User: The target is dTDP-4-dehydrorhamnose 3,5-epimerase from the PVC group.

Target sequence: MNIDGVKVKELKVIPDERGKLFEILRRDDEMFTGFGQAYITTCKPGVIKAWHHHKHQTDNFCPLNGKTQVGLYDAREDSPTCGTSMSLEVDPAAQPILIQIPPGVLHGMTPLEDSEVMLLNIPTNTYNYDSPDEFREPFDKFPDFEWKTPVGLTPVQG

Starting antibody Fv, with heavy (HC) and light (LC) chains each numbered sequentially: VH: EVQLVESGGGLVQPGGSLKLSCAASGFTSSDTSVNWVRQAPGKGLEWVARILSKKYNYDTYYADSVKDRFTISRDDSKNTAYLQMNNLKTEDTAVYYCARPGSGVFFNFEYWGQGTLVTVSS VL: QTVVTQEPSLTVSPGGTVTLTCGSSTGAVTTGHQANWVQQKPGQAPRGLIGSPGNKASGTPARFSGSLLGGKAALTLSGVQPEDEAEYYCLLRYGGYYVFGGGTKLTVL

A model of the two together, with the target as the first chain:
Amino acid sequence: MNIDGVKVKELKVIPDERGKLFEILRRDDEMFTGFGQAYITTCKPGVIKAWHHHKHQTDNFCPLNGKTQVGLYDAREDSPTCGTSMSLEVDPAAQPILIQIPPGVLHGMTPLEDSEVMLLNIPTNTYNYDSPDEFREPFDKFPDFEWKTPVGLTPVQG
Amino acid sequence: EVQLVESGGGLVQPGGSLKLSCAASGFTSSDTSVNWVRQAPGKGLEWVARILSKKYNYDTYYADSVKDRFTISRDDSKNTAYLQMNNLKTEDTAVYYCARPGSGVFFNFEYWGQGTLVTVSS
Amino acid sequence: QTVVTQEPSLTVSPGGTVTLTCGSSTGAVTTGHQANWVQQKPGQAPRGLIGSPGNKASGTPARFSGSLLGGKAALTLSGVQPEDEAEYYCLLRYGGYYVFGGGTKLTVL
């Protein structure tokens, strides 16, 4: 089930004898809506970095290393998909993807395996340290959404 | 700081018309829906109509009790929503409130006006 | 046809705990129904109290909490005060439409 305005792009991987290359986001891509900054976040197994949302910012999530669950929940009151969730299980070693998340869509991430993951974000806005465009809800706010914490680990709020 | 003010209520005979207004102030964005809710004397709250934001083409929804008689609209340049009520009936007698979502997730009826009284009587 | 059901009245002593419920004729209440709770005191306009499932308005006292319990939305008041005597409405979302419950008159004795 798709959330209105969320875009998922499979990234083209160009391998050779030295390794591989894949482009993530180009200024001339159809899905490009602006550039504010790029940053990397990591997440230890059992930690759930959710739920975050922005009033103005669009995020572009790219899991880079480790099997990652990206969770989305549409909290936009007027959206035709309001109340819909998506669970994306990404293995970047098999197929890297770019996930574009519009403002008002709650999002988060957690490792699917017992290893730390790495995720790149390319939001459309810089971070305003005086008045952040970042809002949070507890990871377990929606009991009908399942975070797939690895067996044997207790989920903790990231 | 956030205020909703309804106006346009009054006494009208059955079959008549009224247009209500809901003026908003203190909101930073017009990206939310607006609802009309009514309360007949001594009765509970009844949802009446909803209009979506410009992003969603101002789509409208109506309770069955008012469908085809009432029209909700909005003018974002004035931060004002309207309820055009035609072919009024005595059962439409109520205090009419407008309500809007707050900033919290799924807090769809956080802000309310003080209401405007519509009396339909011969 | 779609009916949202609340207890018509409940009584609680000052300092006591009471839970108001909100059921749907269509089945179990889920986060998709986006339950909201609205308080109305006699002679006053309604005020938004809690958004789904437990988001409080800035003026909502800590003693109010919202949840989903047993297939219904629930409003729990812990340590009830005399000023909590009011009518409490829940409302549920169904697609683009909303339906109010009949309201619960809470009496504090």

Expert: All structures and effects here are predicted, not measured, and real binding may differ.

User: What happens to binding with HC Ser33His, HC Asn108Arg and LC Ser52Asp?

Expert: It likely drops sharply. HC Ser33 in CDR-H1 hydrogen-bonds to target Glu77 and Asp78, while the other two positions only graze the target. Histidine may crowd that spot, but the candidate has no reliable pose to show it.

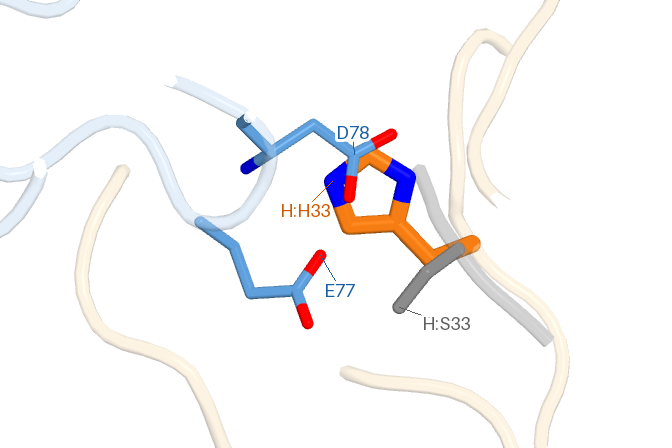
HC Ser33His overlaid on the earlier pose by target Glu77 and Asp78, with the old side chain gray, the new orange and target residues blue. In every panel, a dashed line is a polar contact in that particular model; the text follows the consensus of the predictions, so the two can differ.

User: Does a candidate with HC Ser33Lys, HC Arg50Lys and LC Asn55Gln bind less well than the working design?

Expert: Yes, predicted binding is weaker. HC Arg50 in CDR-H2 forms salt bridges with target Glu77 and Asp78, and LC Asn55 hydrogen-bonds to target Lys141. The new pose is uncertain, but positive charge alone may not replace well-aligned bonds.

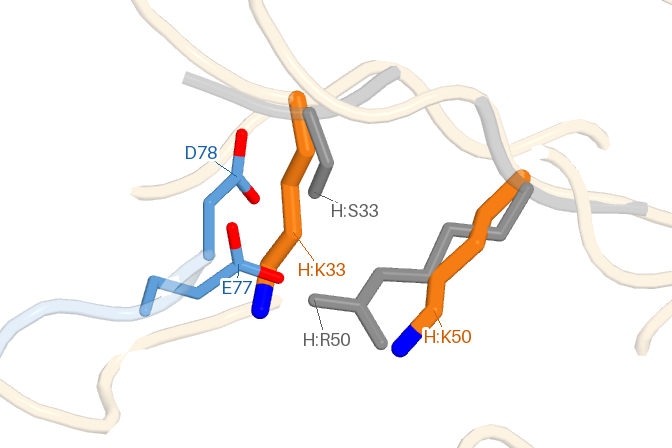
HC Ser33Lys and Arg50Lys overlaid on the earlier pose by target Glu77 and Asp78.

User: True or false: HC Ser53Thr strengthens binding.

Expert: False; modelled binding weakens. This CDR-H2 serine bonds to target Asp78 through both backbone and side chain. Threonine keeps a hydroxyl, and without a dependable pose the loss is unexplained.

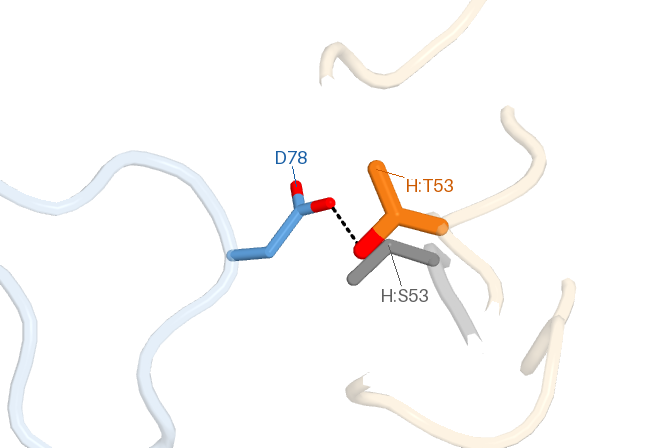
HC Ser53Thr beside target Asp78.

User: Does LC Gly96Met make the association less stable?

Expert: No, it is predicted to be far more stable. The CDR-L3 glycine has no steady contact, whereas methionine brushes target Asp78, Ser79 and Pro80, and HC contacts around target Glu77 rearrange. Covering this loop may help, though such light contact hardly explains the whole gain. The mutation joins the working design.

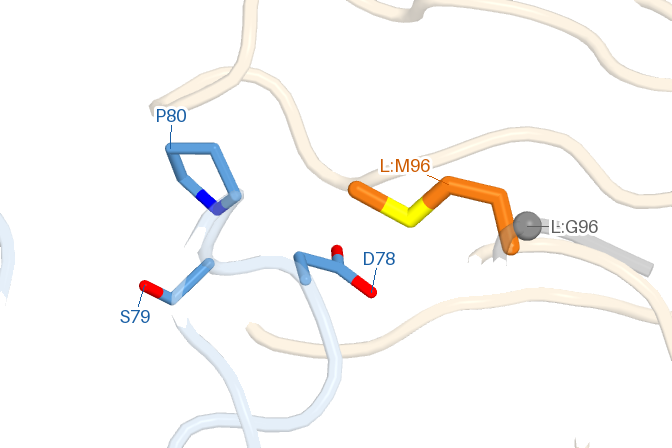
LC Gly96Met beside target Asp78, Ser79 and Pro80.

User: What verdict would you give HC Leu52Ala, Lys55Ser and Asn108Ala?

Expert: Unfavourable; expected binding goes down. HC Ala52 still meets target Asp78, and HC Ser55 removes a positive charge near target Arg76. However, target Glu77 loses close packing with HC residue 108 and its salt bridge to HC Arg50, which may outweigh that relief.

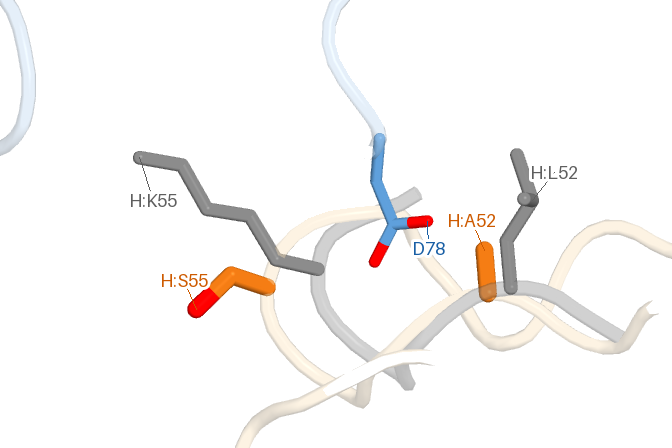
HC Leu52Ala and Lys55Ser with target Asp78.

User: If we swap in HC Asp31Glu, Ser53Thr and Pro101Leu, does the binder hold on differently?

Expert: Yes, its predicted hold loosens. HC residue 31 makes no steady contact either way, HC Thr53 keeps the bonds to target Asp78, and HC Leu101 presses closer to target Glu77. HC Val105 leaves target Lys141, but the contacts give no clear cause.

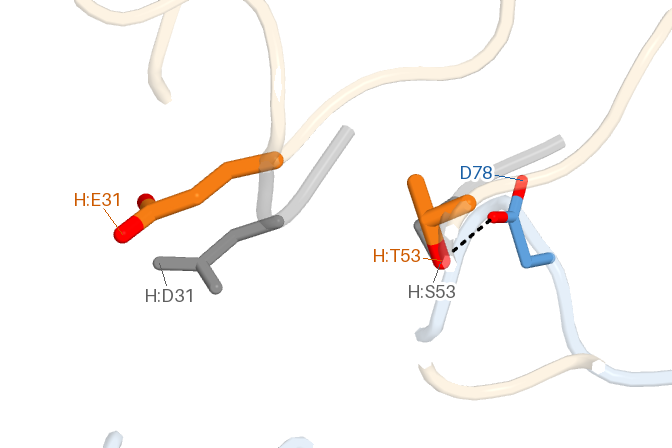
HC Ser53Thr and Asp31Glu with target Asp78.

User: What happens to binding with LC Pro53Gly?

Expert: It likely goes up. The CDR-L2 proline rests against target Lys141, whereas glycine makes a backbone hydrogen bond to it. Removing the ring frees the backbone, which plausibly permits that bond. The working design takes this mutation.

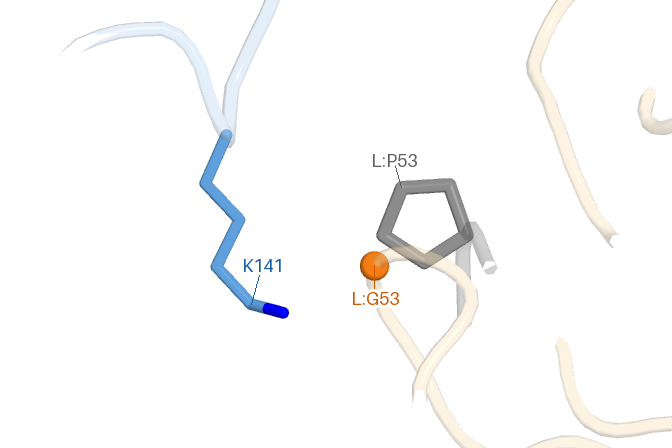
LC Pro53Gly beside target Lys141.

User: Does a candidate with HC Tyr56Met, Phe106Val and Asn108Glu bind less well?

Expert: Yes, far less well in the prediction, with no trustworthy pose. It removes the HC Tyr56 ring from target Asp78 through Pro80, and the HC Phe106 ring from target Leu106, Glu137, Lys141 and Phe142. HC Glu108 might also repel target Glu77. Any of these could contribute.

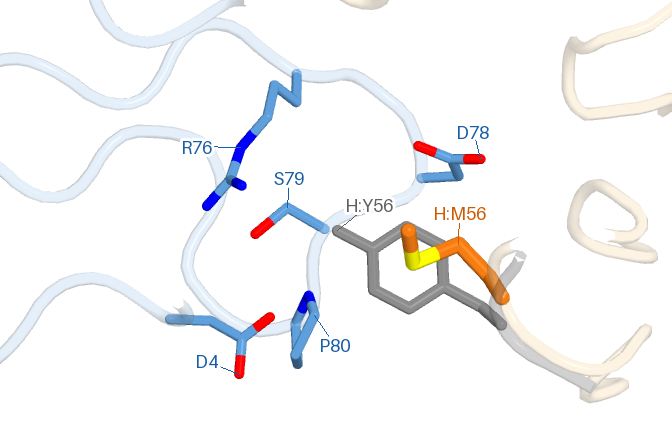
HC Tyr56Met overlaid on the earlier pose by target Asp78, Ser79 and Pro80.

User: True or false: HC Ser53Thr, Gly102Thr and Phe107Tyr together strengthen binding.

Expert: True, computed binding improves. In CDR-H3, Tyr107 packs against target Glu77, where phenylalanine has no steady contact, and neighbouring Phe106 gains a backbone bond to target Ala75. HC Thr53 still bonds to target Asp78, and HC Thr102 finds no lasting partner. A better-seated loop is plausible, though no single mutation can take credit. All three enter the working design.

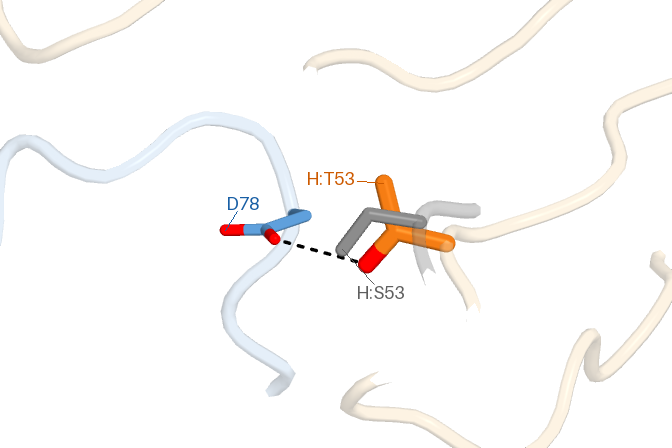
HC Ser53Thr beside target Asp78.

User: Does LC Gly32Ser make the association less stable?

Expert: No, predicted stability is about the same. The CDR-L1 glycine skims the surface around target Gly83, and serine settles against that residue, apparently adding little. The working design keeps glycine.

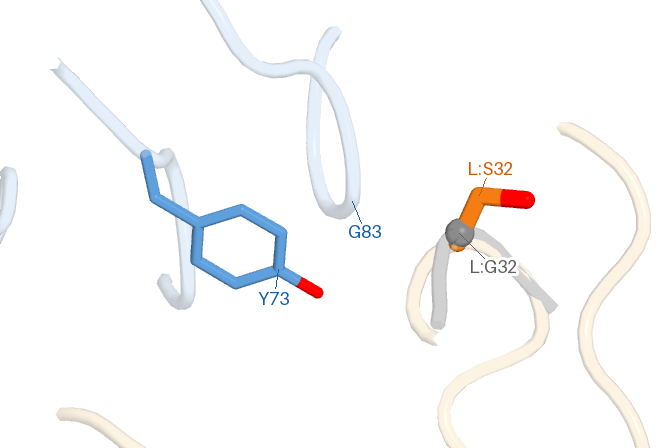
LC Gly32Ser beside target Tyr73 and Gly83.

User: What verdict would you give HC Val105Ile, HC Tyr107Asp and LC Thr31Arg?

Expert: Very unfavourable; modelled binding falls steeply. HC Asp107 replaces ring packing with a negative charge beside target Glu77, probably repelling it. LC Arg31 trades hydrogen bonds to target Tyr73 and Asp144 for a salt bridge to the latter. HC Ile105 shifts from target Ala75 toward target Lys55. The effects cannot be separated.

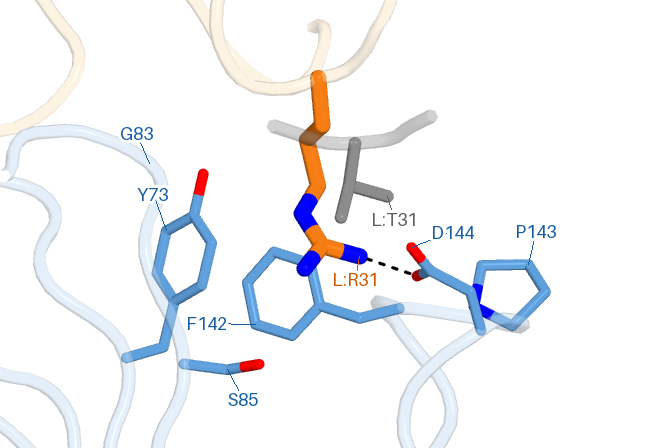
LC Thr31Arg beside target Tyr73, Phe142 and Asp144.

User: If we swap in HC Gly104Tyr, does the binder hold on differently?

Expert: Not really; the expected hold is similar. Glycine grazes target Ala75 through Glu77, while tyrosine hydrogen-bonds to target His53 and the Lys55 backbone. HC Tyr56 loses contact with target Asp4 and Pro80, perhaps offsetting the gain. The mutation is not kept.

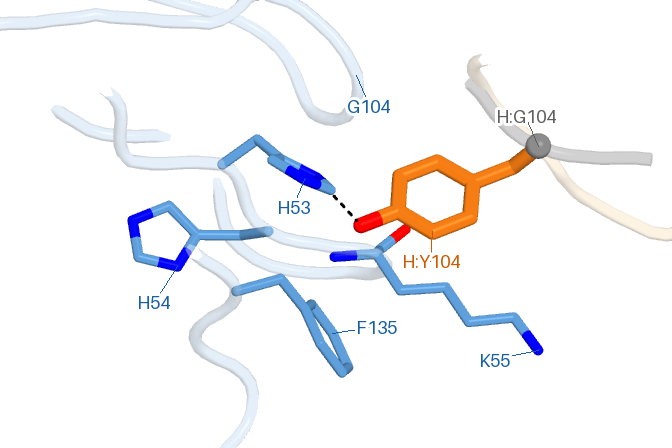
HC Gly104Tyr beside target His53, His54 and Lys55.

User: What happens to binding with LC Arg93Trp?

Expert: It likely goes down. This CDR-L3 arginine forms a salt bridge with target Glu77 and bonds to the target backbone there and at Ser79. Tryptophan bonds only to the target Cys82 backbone, and LC Tyr98 also releases target Glu77. Losing these partners for the acid probably explains the decline.

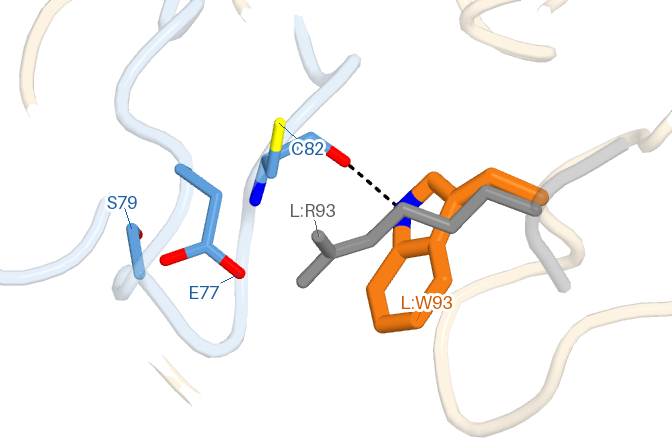
LC Arg93Trp beside target Glu77, Ser79 and Cys82.

User: Does a candidate with HC Gly104Tyr, LC Thr31Ile and LC Tyr98Asn bind less well?

Expert: Yes, it is predicted to. LC Ile31 keeps its packing but lacks the hydroxyl that bonds to target Asp144, and the shorter LC Asn98 loses the bond to target Glu77. Since HC Gly104Tyr alone is neutral, the LC mutations are the likelier cause.

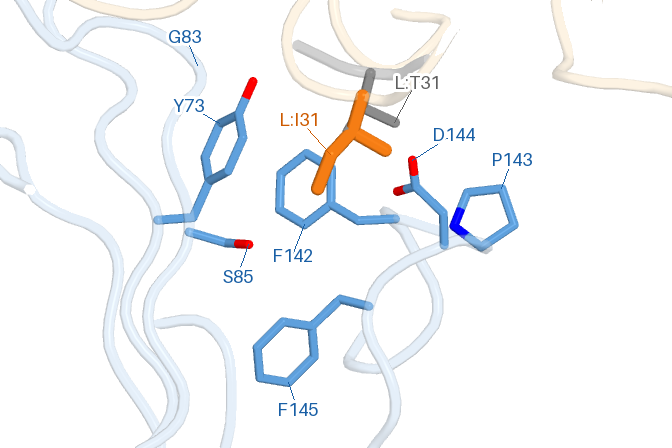
LC Thr31Ile beside target Tyr73, Phe142 and Asp144.

User: True or false: HC Ser33Asn, Tyr56Gly and Phe106Ile strengthen binding.

Expert: False; computed binding gets much weaker, and the candidate cannot be placed reliably. It replaces the serine bonded to target Glu77 and removes two broadly packed rings, so lost surface fit is a plausible reason.

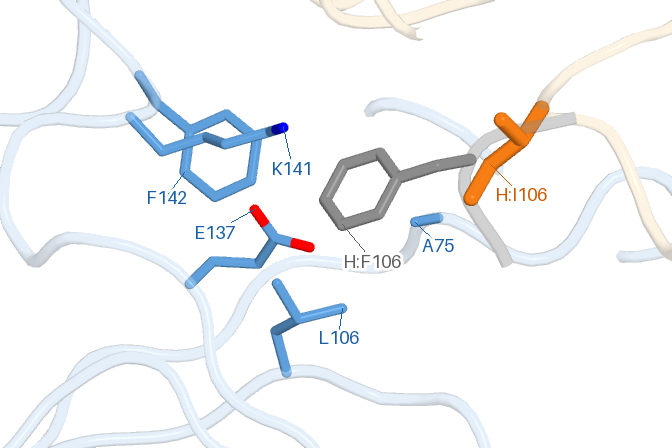
HC Phe106Ile overlaid on the earlier pose by target Ala75, Leu106 and Phe142.

User: Which design comes out best, and what does this target want?

Expert: The best carries LC Gly96Met and Pro53Gly with HC Ser53Thr, Gly102Thr and Phe107Tyr. It is predicted to bind far better than the start, through a confidently modelled interface.

Final sequence: VH: EVQLVESGGGLVQPGGSLKLSCAASGFTSSDTSVNWVRQAPGKGLEWVARILTKKYNYDTYYADSVKDRFTISRDDSKNTAYLQMNNLKTEDTAVYYCARPTSGVFYNFEYWGQGTLVTVSS VL: QTVVTQEPSLTVSPGGTVTLTCGSSTGAVTTGHQANWVQQKPGQAPRGLIGSGGNKASGTPARFSGSLLGGKAALTLSGVQPEDEAEYYCLLRYGMYYVFGGGTKLTVL

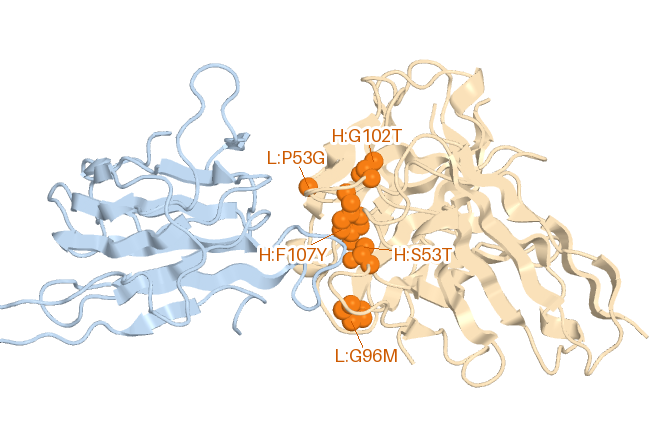
The final complex, with the target pale blue, the binder pale orange and mutated side chains as orange spheres.

The predictions favor surrounding the target's Glu77 to Pro80 loop. That means arginines at HC 50 and LC 93, small hydroxyl side chains at HC 33 and 53, tyrosines at HC 56, HC 107 and LC 98, and methionine at LC 96.

For the patch around target Tyr73, Lys141, Phe142 and Asp144, they favor an aromatic ring at HC 106, a hydrogen-bonding threonine at LC 31 and flexible glycine at LC 53.

They argue against enlarging HC 33, placing acids near target Glu77, or removing the arginines and rings, though much of this evidence comes from combined mutations. Threonine at HC 53 appears to depend on context, and extra contacts alone need not improve predicted binding.